Side-chain replacements in a nanobody against 5-formyltetrahydrofolate cyclo-ligase

The starting design is a 122-residue nanobody (VHH) modelled against 5-formyltetrahydrofolate cyclo-ligase from Sporolactobacillaceae. All structures and binding changes here are computed predictions, with nothing measured at the bench. Numbering runs sequentially along each chain and follows no antibody scheme.

Target sequence: MLSKKELRKNMKRCLQEITNLDIEASKIHQQIYQQSWWQQAETVAVTVSTVNELDTTALIEAAWQSHKRVVIPKCFPEERRLDFREITRWDQVEKSFYNLHEPKLALTMSVPKKEMDLIIVPGLAFDPRGYRIGFGGGYYDRFLASCSAVKVAQAVDCQVCNQVPAESHDIAVDMIVTPSEVMKCSV

Starting design: QVQLQESGGGLVQAGGSLRLSCAAAGRTSNIQYIGWFRQAPGKEREFVGTMEWKKGDTYYADSVKGRFIISRDNAKNTVYLQMNSLKPEDTAVYYCAAVVSDDVTGDLTFYWGQGTQVTVSS

Structure prediction before any mutation:
Amino acid sequence: MLSKKELRKNMKRCLQEITNLDIEASKIHQQIYQQSWWQQAETVAVTVSTVNELDTTALIEAAWQSHKRVVIPKCFPEERRLDFREITRWDQVEKSFYNLHEPKLALTMSVPKKEMDLIIVPGLAFDPRGYRIGFGGGYYDRFLASCSAVKVAQAVDCQVCNQVPAESHDIAVDMIVTPSEVMKCSV
Amino acid sequence: QVQLQESGGGLVQAGGSLRLSCAAAGRTSNIQYIGWFRQAPGKEREFVGTMEWKKGDTYYADSVKGRFIISRDNAKNTVYLQMNSLKPEDTAVYYCAAVVSDDVTGDLTFYWGQGTQVTVSS
Repeated sequence: MLSKKELRKNMKRCLQEITNLDIEASKIHQQIYQQSWWQQAETVAVTVSTVNELDTTALIEAAWQSHKRVVIPKCFPEERRLDFREITRWDQVEKSFYNLHEPKLALTMSVPKKEMDLIIVPGLAFDPRGYRIGFGGGYYDRFLASCSAVKVAQAVDCQVCNQVPAESHDIAVDMIVTPSEVMKCSV
Repeated sequence: QVQLQESGGGLVQAGGSLRLSCAAAGRTSNIQYIGWFRQAPGKEREFVGTMEWKKGDTYYADSVKGRFIISRDNAKNTVYLQMNSLKPEDTAVYYCAAVVSDDVTGDLTFYWGQGTQVTVSS
């Protein structure tokens, strides 16, 4: 089993070698739109993607077009807490301390975890059990621990590993969607 | 581990300038971002500006853009916040902060300085 450091290095390299990540993202999104858990979701939690990540901006726009509420996270590092807040327009989004896209506090309102139907969970690597190697801090594992939303990850094929290192407090996603399939994760 | 030590706070008249310093010690090679937050009385701590450690690129909150400048002295592992055209609204405790990646897990950890008071009189 590769270490988290080795997996992270391999995933960054594999993502950089993909010719057109946006085409792969589009294939993933087409599969997502066909799923009942997407179609039925009224509130979708999602992180706004950065450079070298599978795109989520098209997912956000599709959610708005389907009259869904979109919530994105604001990170509070002292508390290791994610505060998901509704956005309806891109001008409600700003860059944070570590160059992530986050909701402007003055223009947005918090949405309770229990109101979320679907969450698109970010990560660098995943395994068929639904565990992931994230970008750090354990913020999502803390958030997901009591979250009833359907937990879905986007991944290209090279991001799906045989096994990732996982600890007892880590929370698995329910589904991994690749360009070619929707994988239901087993516990 | 990273330790952050701030200095340079004080009282200044509106329109004036002040320079804050943040000395970084310890395993500074793993720093991803280093920069500044501030907290005014009765308000939440807010982002001021940041520097990407390796590339040196900087970016700022809208409220300070064009007035505040982050710079770095590599020989001393020290980051500065030059605050120009200060306004009473800039009155706050200013905190140096760094985001460090763990070599083993890749997890991001925030490190905070102790804070230094900046007071801008009208």

The binder sits over a target loop carrying F97 and Y98. Binder residues Y33 (CDR1), F37 and F47 (framework), T50 (CDR2), and A97, V99 and F110 (CDR3) surround target F97, while binder T50 and Y59 hydrogen-bond to the target backbone there. Elsewhere in CDR3, the backbone of T105 hydrogen-bonds to target R8, and D107 rests against target G136 and G137. Framework W112 lies against target E78. This design is the first reference, meaning the best so far, from which each candidate is made.

Candidate 1 is G to M at position 35. Following this replacement, the binder is predicted to hold the target far less tightly. Binder G35, in CDR1, only grazes target F97, and the variant cannot be placed reliably. A long side chain plausibly takes up space that the target ring needs. G35 stays.

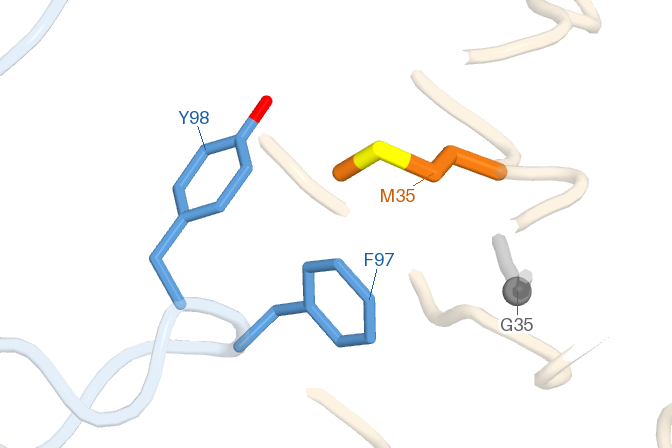
G to M at binder position 35, with the old residue in gray, the new side chain in orange and target F97 and Y98 in blue. Each close-up shows one of several predicted models, with close polar atoms joined by dashes; the description keeps to bonds found in a majority of the models.

Candidate 2 combines Y to T at position 33, T to Q at position 105 and L to E at position 108. Flag on this set: possible loss of predicted affinity. In the reference, binder Y33 lies against target F97, Y98 and N99, T105 bonds to target R8, and L108 skims target F135 to G137. No dependable pose emerges, so the effects cannot be separated. The set is dropped.

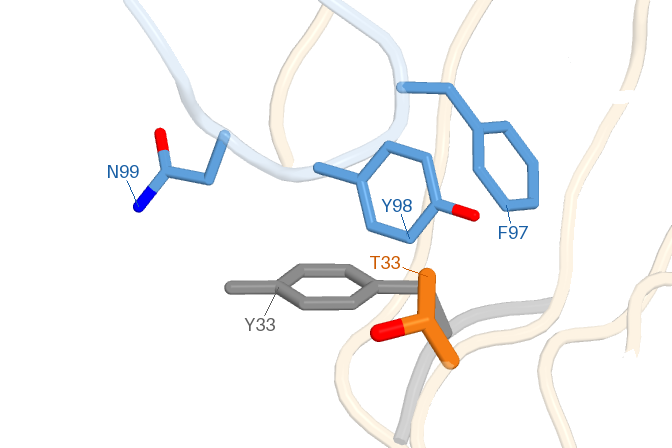
Y to T at binder position 33, beside target F97, Y98 and N99.

Candidate 3 is T to Y at position 50. Entry note: this variant is predicted to bind about as tightly as the reference. The tyrosine still touches target F97 but trades the hydrogen bond to its backbone for bonds to target N99. Binder Y33, A97 and F110 lose contact with target N99, F97 and Y98 respectively, while binder E44 meets target F76 and nears the like-charged E78 and E79. Gains and losses seem to cancel, and T50 stays.

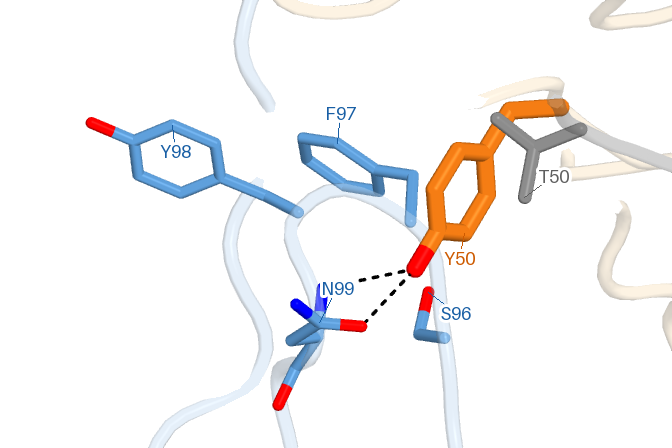
T to Y at binder position 50, beside target S96, F97, Y98 and N99.

Candidate 4 is T to I at position 50. With this replacement, the binder is expected to bind less tightly. Its placement is uncertain, but isoleucine has no hydroxyl to offer the backbone of target F97. Since tyrosine is tolerated, hydrogen bonding may matter more here than size. The reference is unchanged.

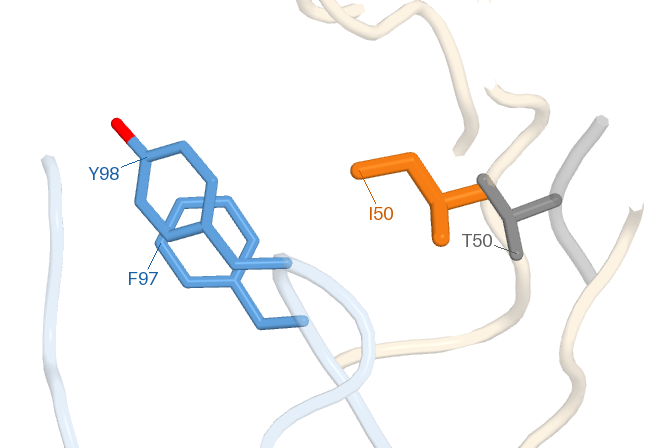
T to I at binder position 50, beside target F97 and Y98.

Candidate 5 is L to D at position 108. Flag on this replacement: possibly no change in predicted affinity. The leucine only brushes target F135 to G137, and the aspartate is similarly peripheral, near target R80, F135 and G137. Binder E44 gains contact with target F76 and a salt bridge to R81, perhaps offset by approaching the acidic target E79. L108 stays.

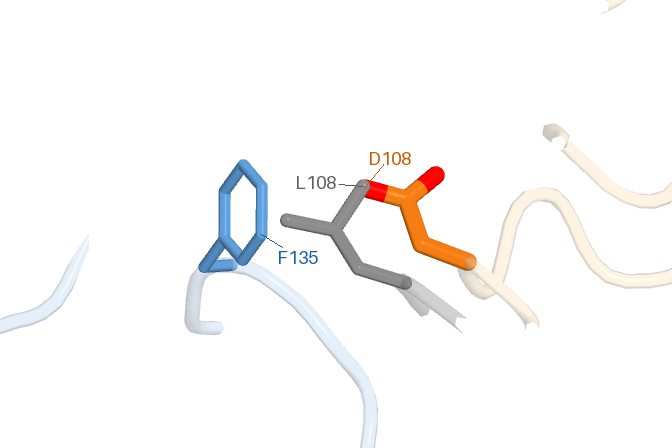
L to D at binder position 108, beside target F135.

Candidate 6 is Y to S at position 33. Entry note: modelled binding is far weaker than for the reference. The variant has no trustworthy pose. Serine keeps a hydroxyl but is probably too short to cover target F97, Y98 and N99 as the tyrosine does. Y33 stays.

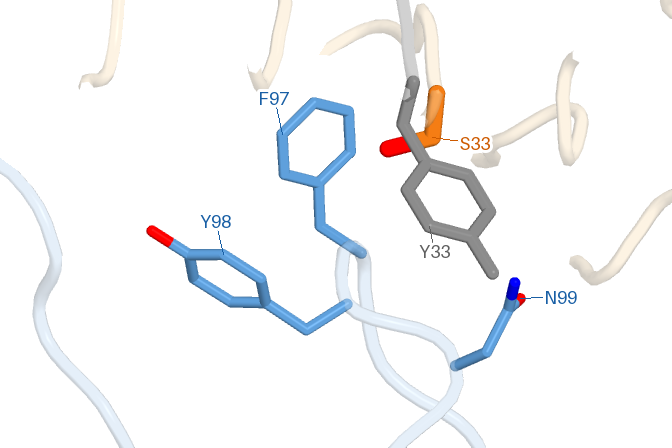
Y to S at binder position 33, beside target F97, Y98 and N99.

Candidate 7 is F to Y at position 110. After this replacement, the binder is predicted to bind less tightly. Binder F110 nestles against target P77, F97 and Y98, and the new contacts are unresolved. An added hydroxyl may be hard to accommodate in this largely nonpolar spot. F110 stays.

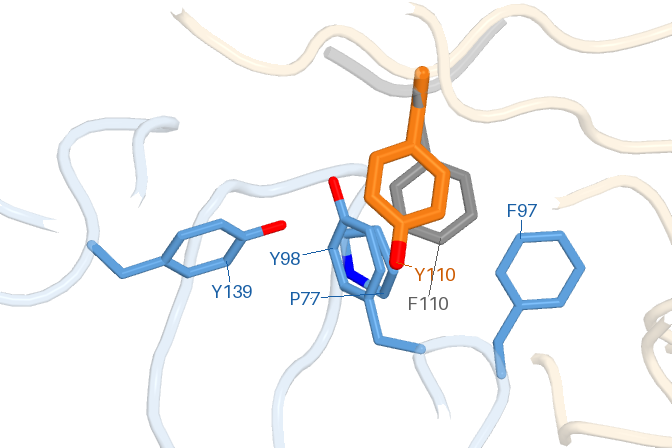
F to Y at binder position 110, beside target P77, F97, Y98 and Y139.

Candidate 8 combines Y to R at position 33, I to H at position 34 and L to F at position 108. Flag on this set: possible large loss of predicted affinity. Binder I34 and L108 make only glancing contact in the reference, so losing the Y33 ring from the target F97 loop is a reasonable suspect. Without a reliable pose, that remains a guess. None is kept.

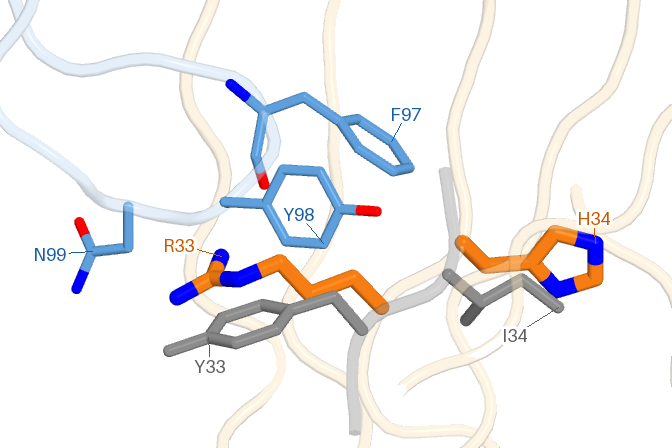
Y to R at binder position 33 and I to H at position 34, beside target F97, Y98 and N99.

Candidate 9 combines G to S at position 35, Y to F at position 59 and T to L at position 105. Entry note: this variant is computed to bind far less tightly than the reference. Binder Y59 hydrogen-bonds to the backbone of target S96, F97 and N99, which a phenylalanine side chain cannot do. The complex is not modelled with confidence, and the other replacements, near target F97 and R8, may contribute. The reference stands.

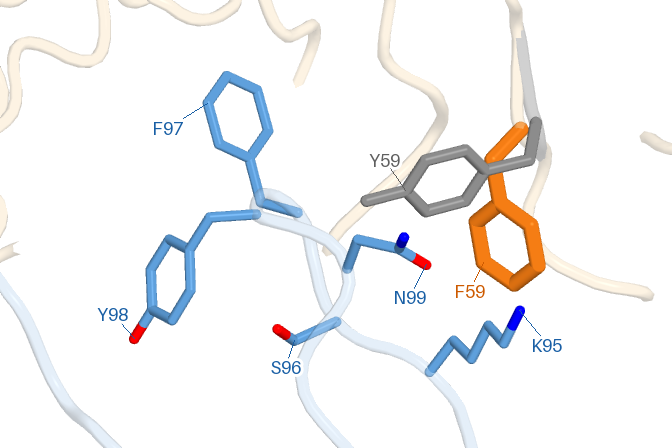
Y to F at binder position 59, with the variant laid onto the earlier pose beside target K95 to N99.

Candidate 10 is A to L at position 97. Following this replacement, weaker binding is expected. The methyl group of binder A97 already touches target F97, so leucine may crowd the ring, though there is no firm pose to confirm it. The alanine stays.

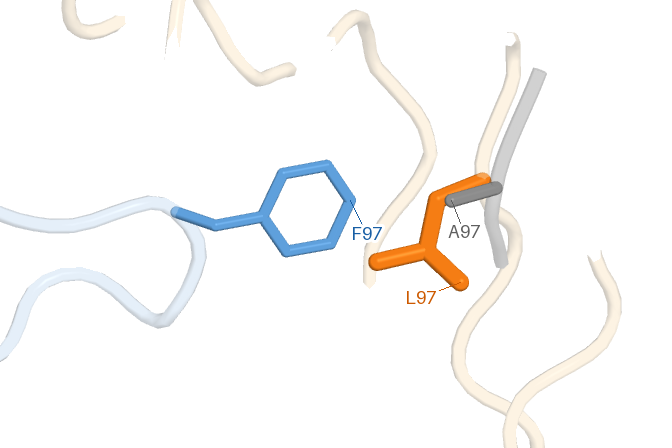
A to L at binder position 97, beside target F97.

Candidate 11 combines Y to R at position 33, L to Q at position 108 and F to P at position 110. Flag on this set: possible large drop in computed affinity. The binder gives up rings that flank target F97 and Y98, and proline may also distort CDR3. The variant cannot be positioned reliably, and no single cause is isolated. The set is dropped.

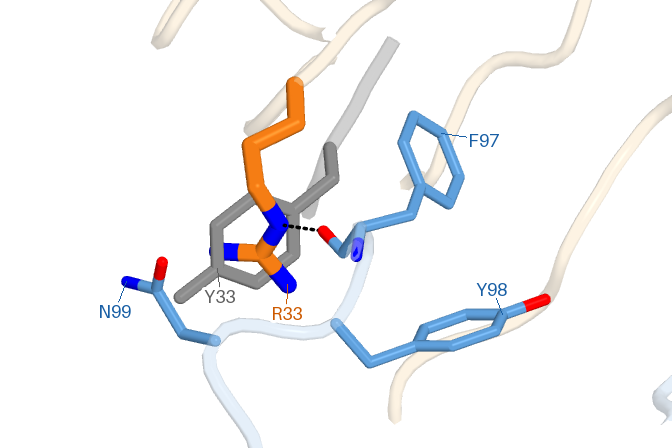
Y to R at binder position 33, beside target F97, Y98 and N99.

Candidate 12 combines G to Y at position 35, T to V at position 50 and A to M at position 97. Entry note: predicted binding is far weaker than for the reference. All of these binder positions border target F97. The new arrangement is uncertain, but added bulk and a lost hydroxyl would fit the earlier single replacements at these sites. None is carried forward.

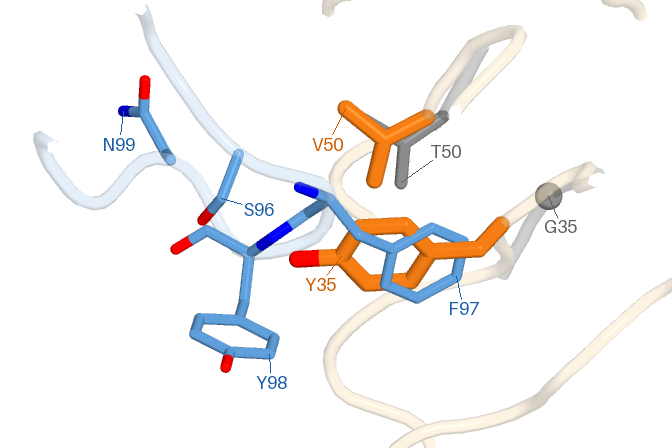
G to Y at binder position 35 and T to V at position 50, with the variant laid onto the earlier pose beside target S96 to N99.

Candidate 13 is I to Y at position 34. With this replacement, the binder is predicted to bind about as tightly as the reference. Either residue makes only marginal contact with target F97, so the larger side chain appears to add nothing to the interface. I34 stays.

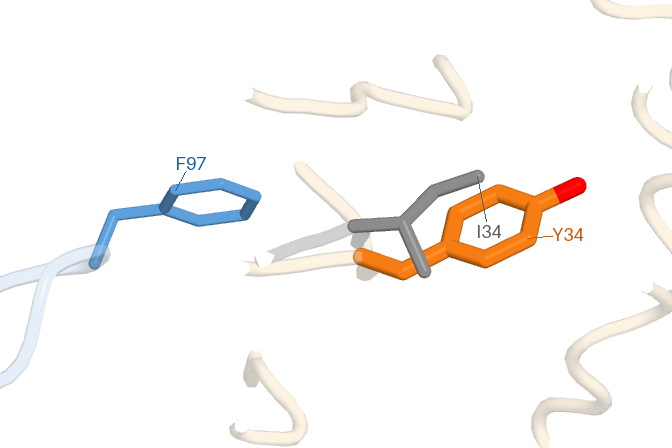
I to Y at binder position 34, beside target F97.

Candidate 14 is D to Y at position 107. Flag on this replacement: possible gain in predicted affinity. The aspartate rests on target G136 and G137, whereas the tyrosine keeps G137 and reaches target R80. An aromatic ring offers a broad face to an arginine side chain, which may explain the gain. This candidate becomes the reference.

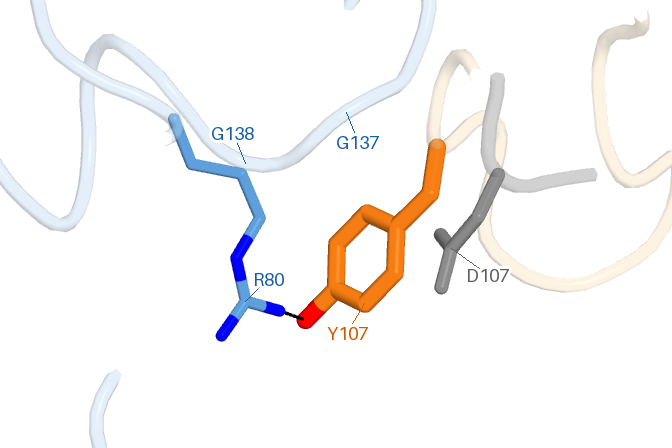
D to Y at binder position 107, with the old binder laid onto the new pose beside target R80, G137 and G138.

Candidate 15 is Y to F at position 33. Entry note: this variant is expected to bind less tightly than the new reference. Phenylalanine meets the same target residues, F97, Y98 and N99, so the contacts do not explain the loss. The hydroxyl seems to contribute something beyond ring packing. Y33 stays.

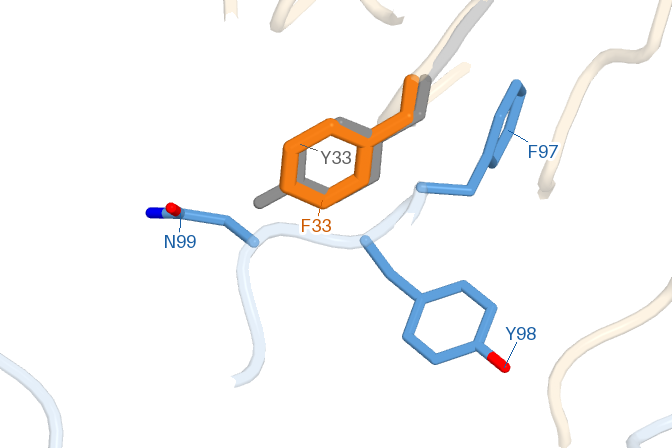
Y to F at binder position 33, beside target F97, Y98 and N99.

Candidate 16 is I to V at position 34. Following this replacement, modelled binding is weaker. Both residues only graze target F97, leaving the result unexplained by contacts. As the larger tyrosine is tolerated in the earlier reference, valine may leave the binder's own interior underfilled. I34 stays.

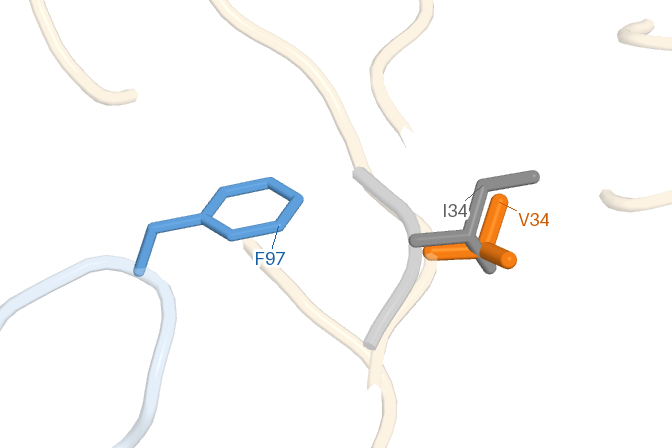
I to V at binder position 34, beside target F97.

Candidate 17 combines S to T at position 101, V to E at position 104 and T to D at position 105. Flag on this set: possible large gain in predicted affinity. Binder position 101 has no lasting target contact before or after. Binder E104 lightly touches target K4 as well as R8, which the valine already brushes. The backbone hydrogen bond from position 105, made to target G137 in the current reference, moves to G138.

Neighbouring binder residues adjust too. The D103 backbone bonds to target R8, and Y107 shifts from target G137 to lie against G138 and bond to its backbone. Added negative charge near target K4 and R8 and a reseated CDR3 may both help, but no replacement can be credited alone. All three enter the reference.

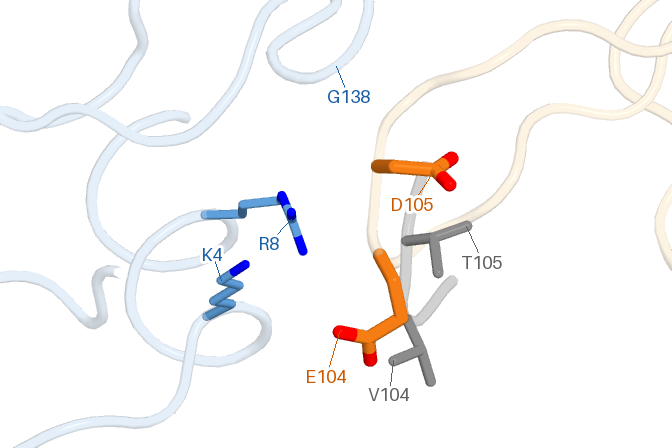
T to D at binder position 105 and V to E at position 104, beside target K4, R8 and G138.

Candidate 18 is G to D at position 106. Entry note: this variant is predicted to bind more tightly than the reference. The glycine scarcely reaches target G136 and Y139. The aspartate forms a salt bridge with target R8, fits against G134 and G136, and hydrogen-bonds to the target backbone from G134 to G137. Glycine-rich loops often cradle anions with their backbone NH groups, which probably explains why a carboxylate suits this site. The replacement is kept.

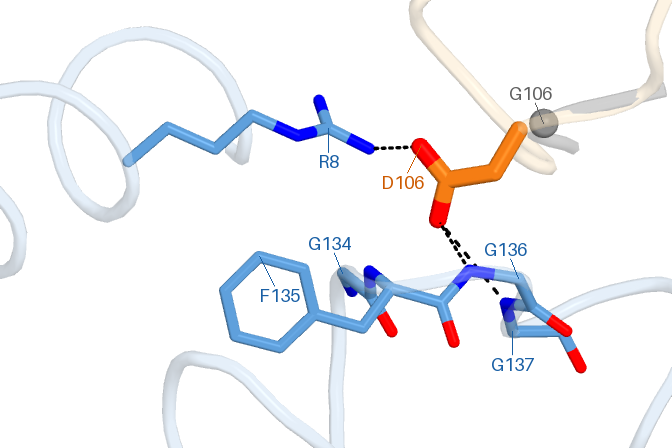
G to D at binder position 106, beside target R8, G134, F135, G136 and G137.

Candidate 18 is the best design overall, with a confidently modelled interface and far better predicted binding than the start. It carries T101, E104, D105, D106 and Y107, all in CDR3.

Final design: QVQLQESGGGLVQAGGSLRLSCAAAGRTSNIQYIGWFRQAPGKEREFVGTMEWKKGDTYYADSVKGRFIISRDNAKNTVYLQMNSLKPEDTAVYYCAAVVTDDEDDYLTFYWGQGTQVTVSS

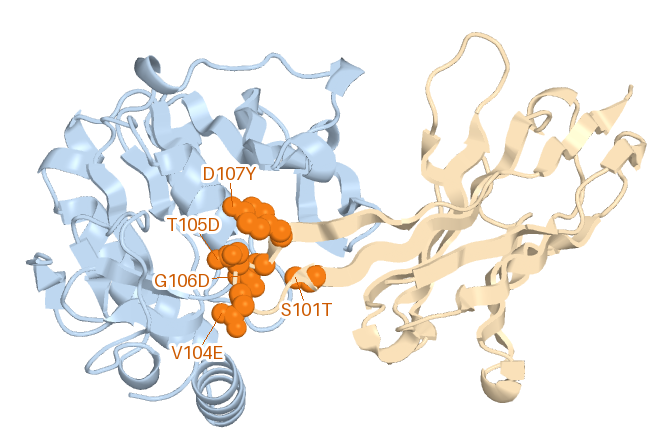
The whole final complex, with the target in pale blue, the binder in pale orange and the side chains that differ from the start as orange spheres.

The predictions favor a binder that holds two target patches with different chemistry. Around target F97 and Y98, they favor an aromatic enclosure, formed here by binder Y33, F37, F47 and F110 together with V99, with small residues at positions 35 and 97 apparently leaving room for the target ring. Position 50 does best with a hydrogen-bonding side chain, T or Y. Binder Y59 ties into the target backbone, although it is never varied alone.

At the target's glycine-rich stretch from G134 to G138 and the nearby K4 and R8, the predictions favor an acidic CDR3 with an aromatic neighbour. The clearest evidence is for binder D106, which links target R8 to the loop backbone, and binder Y107, which finally lies against target R80, G138, Y139 and R142. Binder E104 forms a salt bridge with target K4 in the final model, but it is supported only as part of a set with T101 and D105.

On the binder, the predictions argue against bulk at positions 35 and 97, a purely nonpolar side chain at 50, and shortening I34 to valine. They also disfavor shrinking Y33, and even the seemingly mild exchanges of Y to F at position 33 and F to Y at position 110.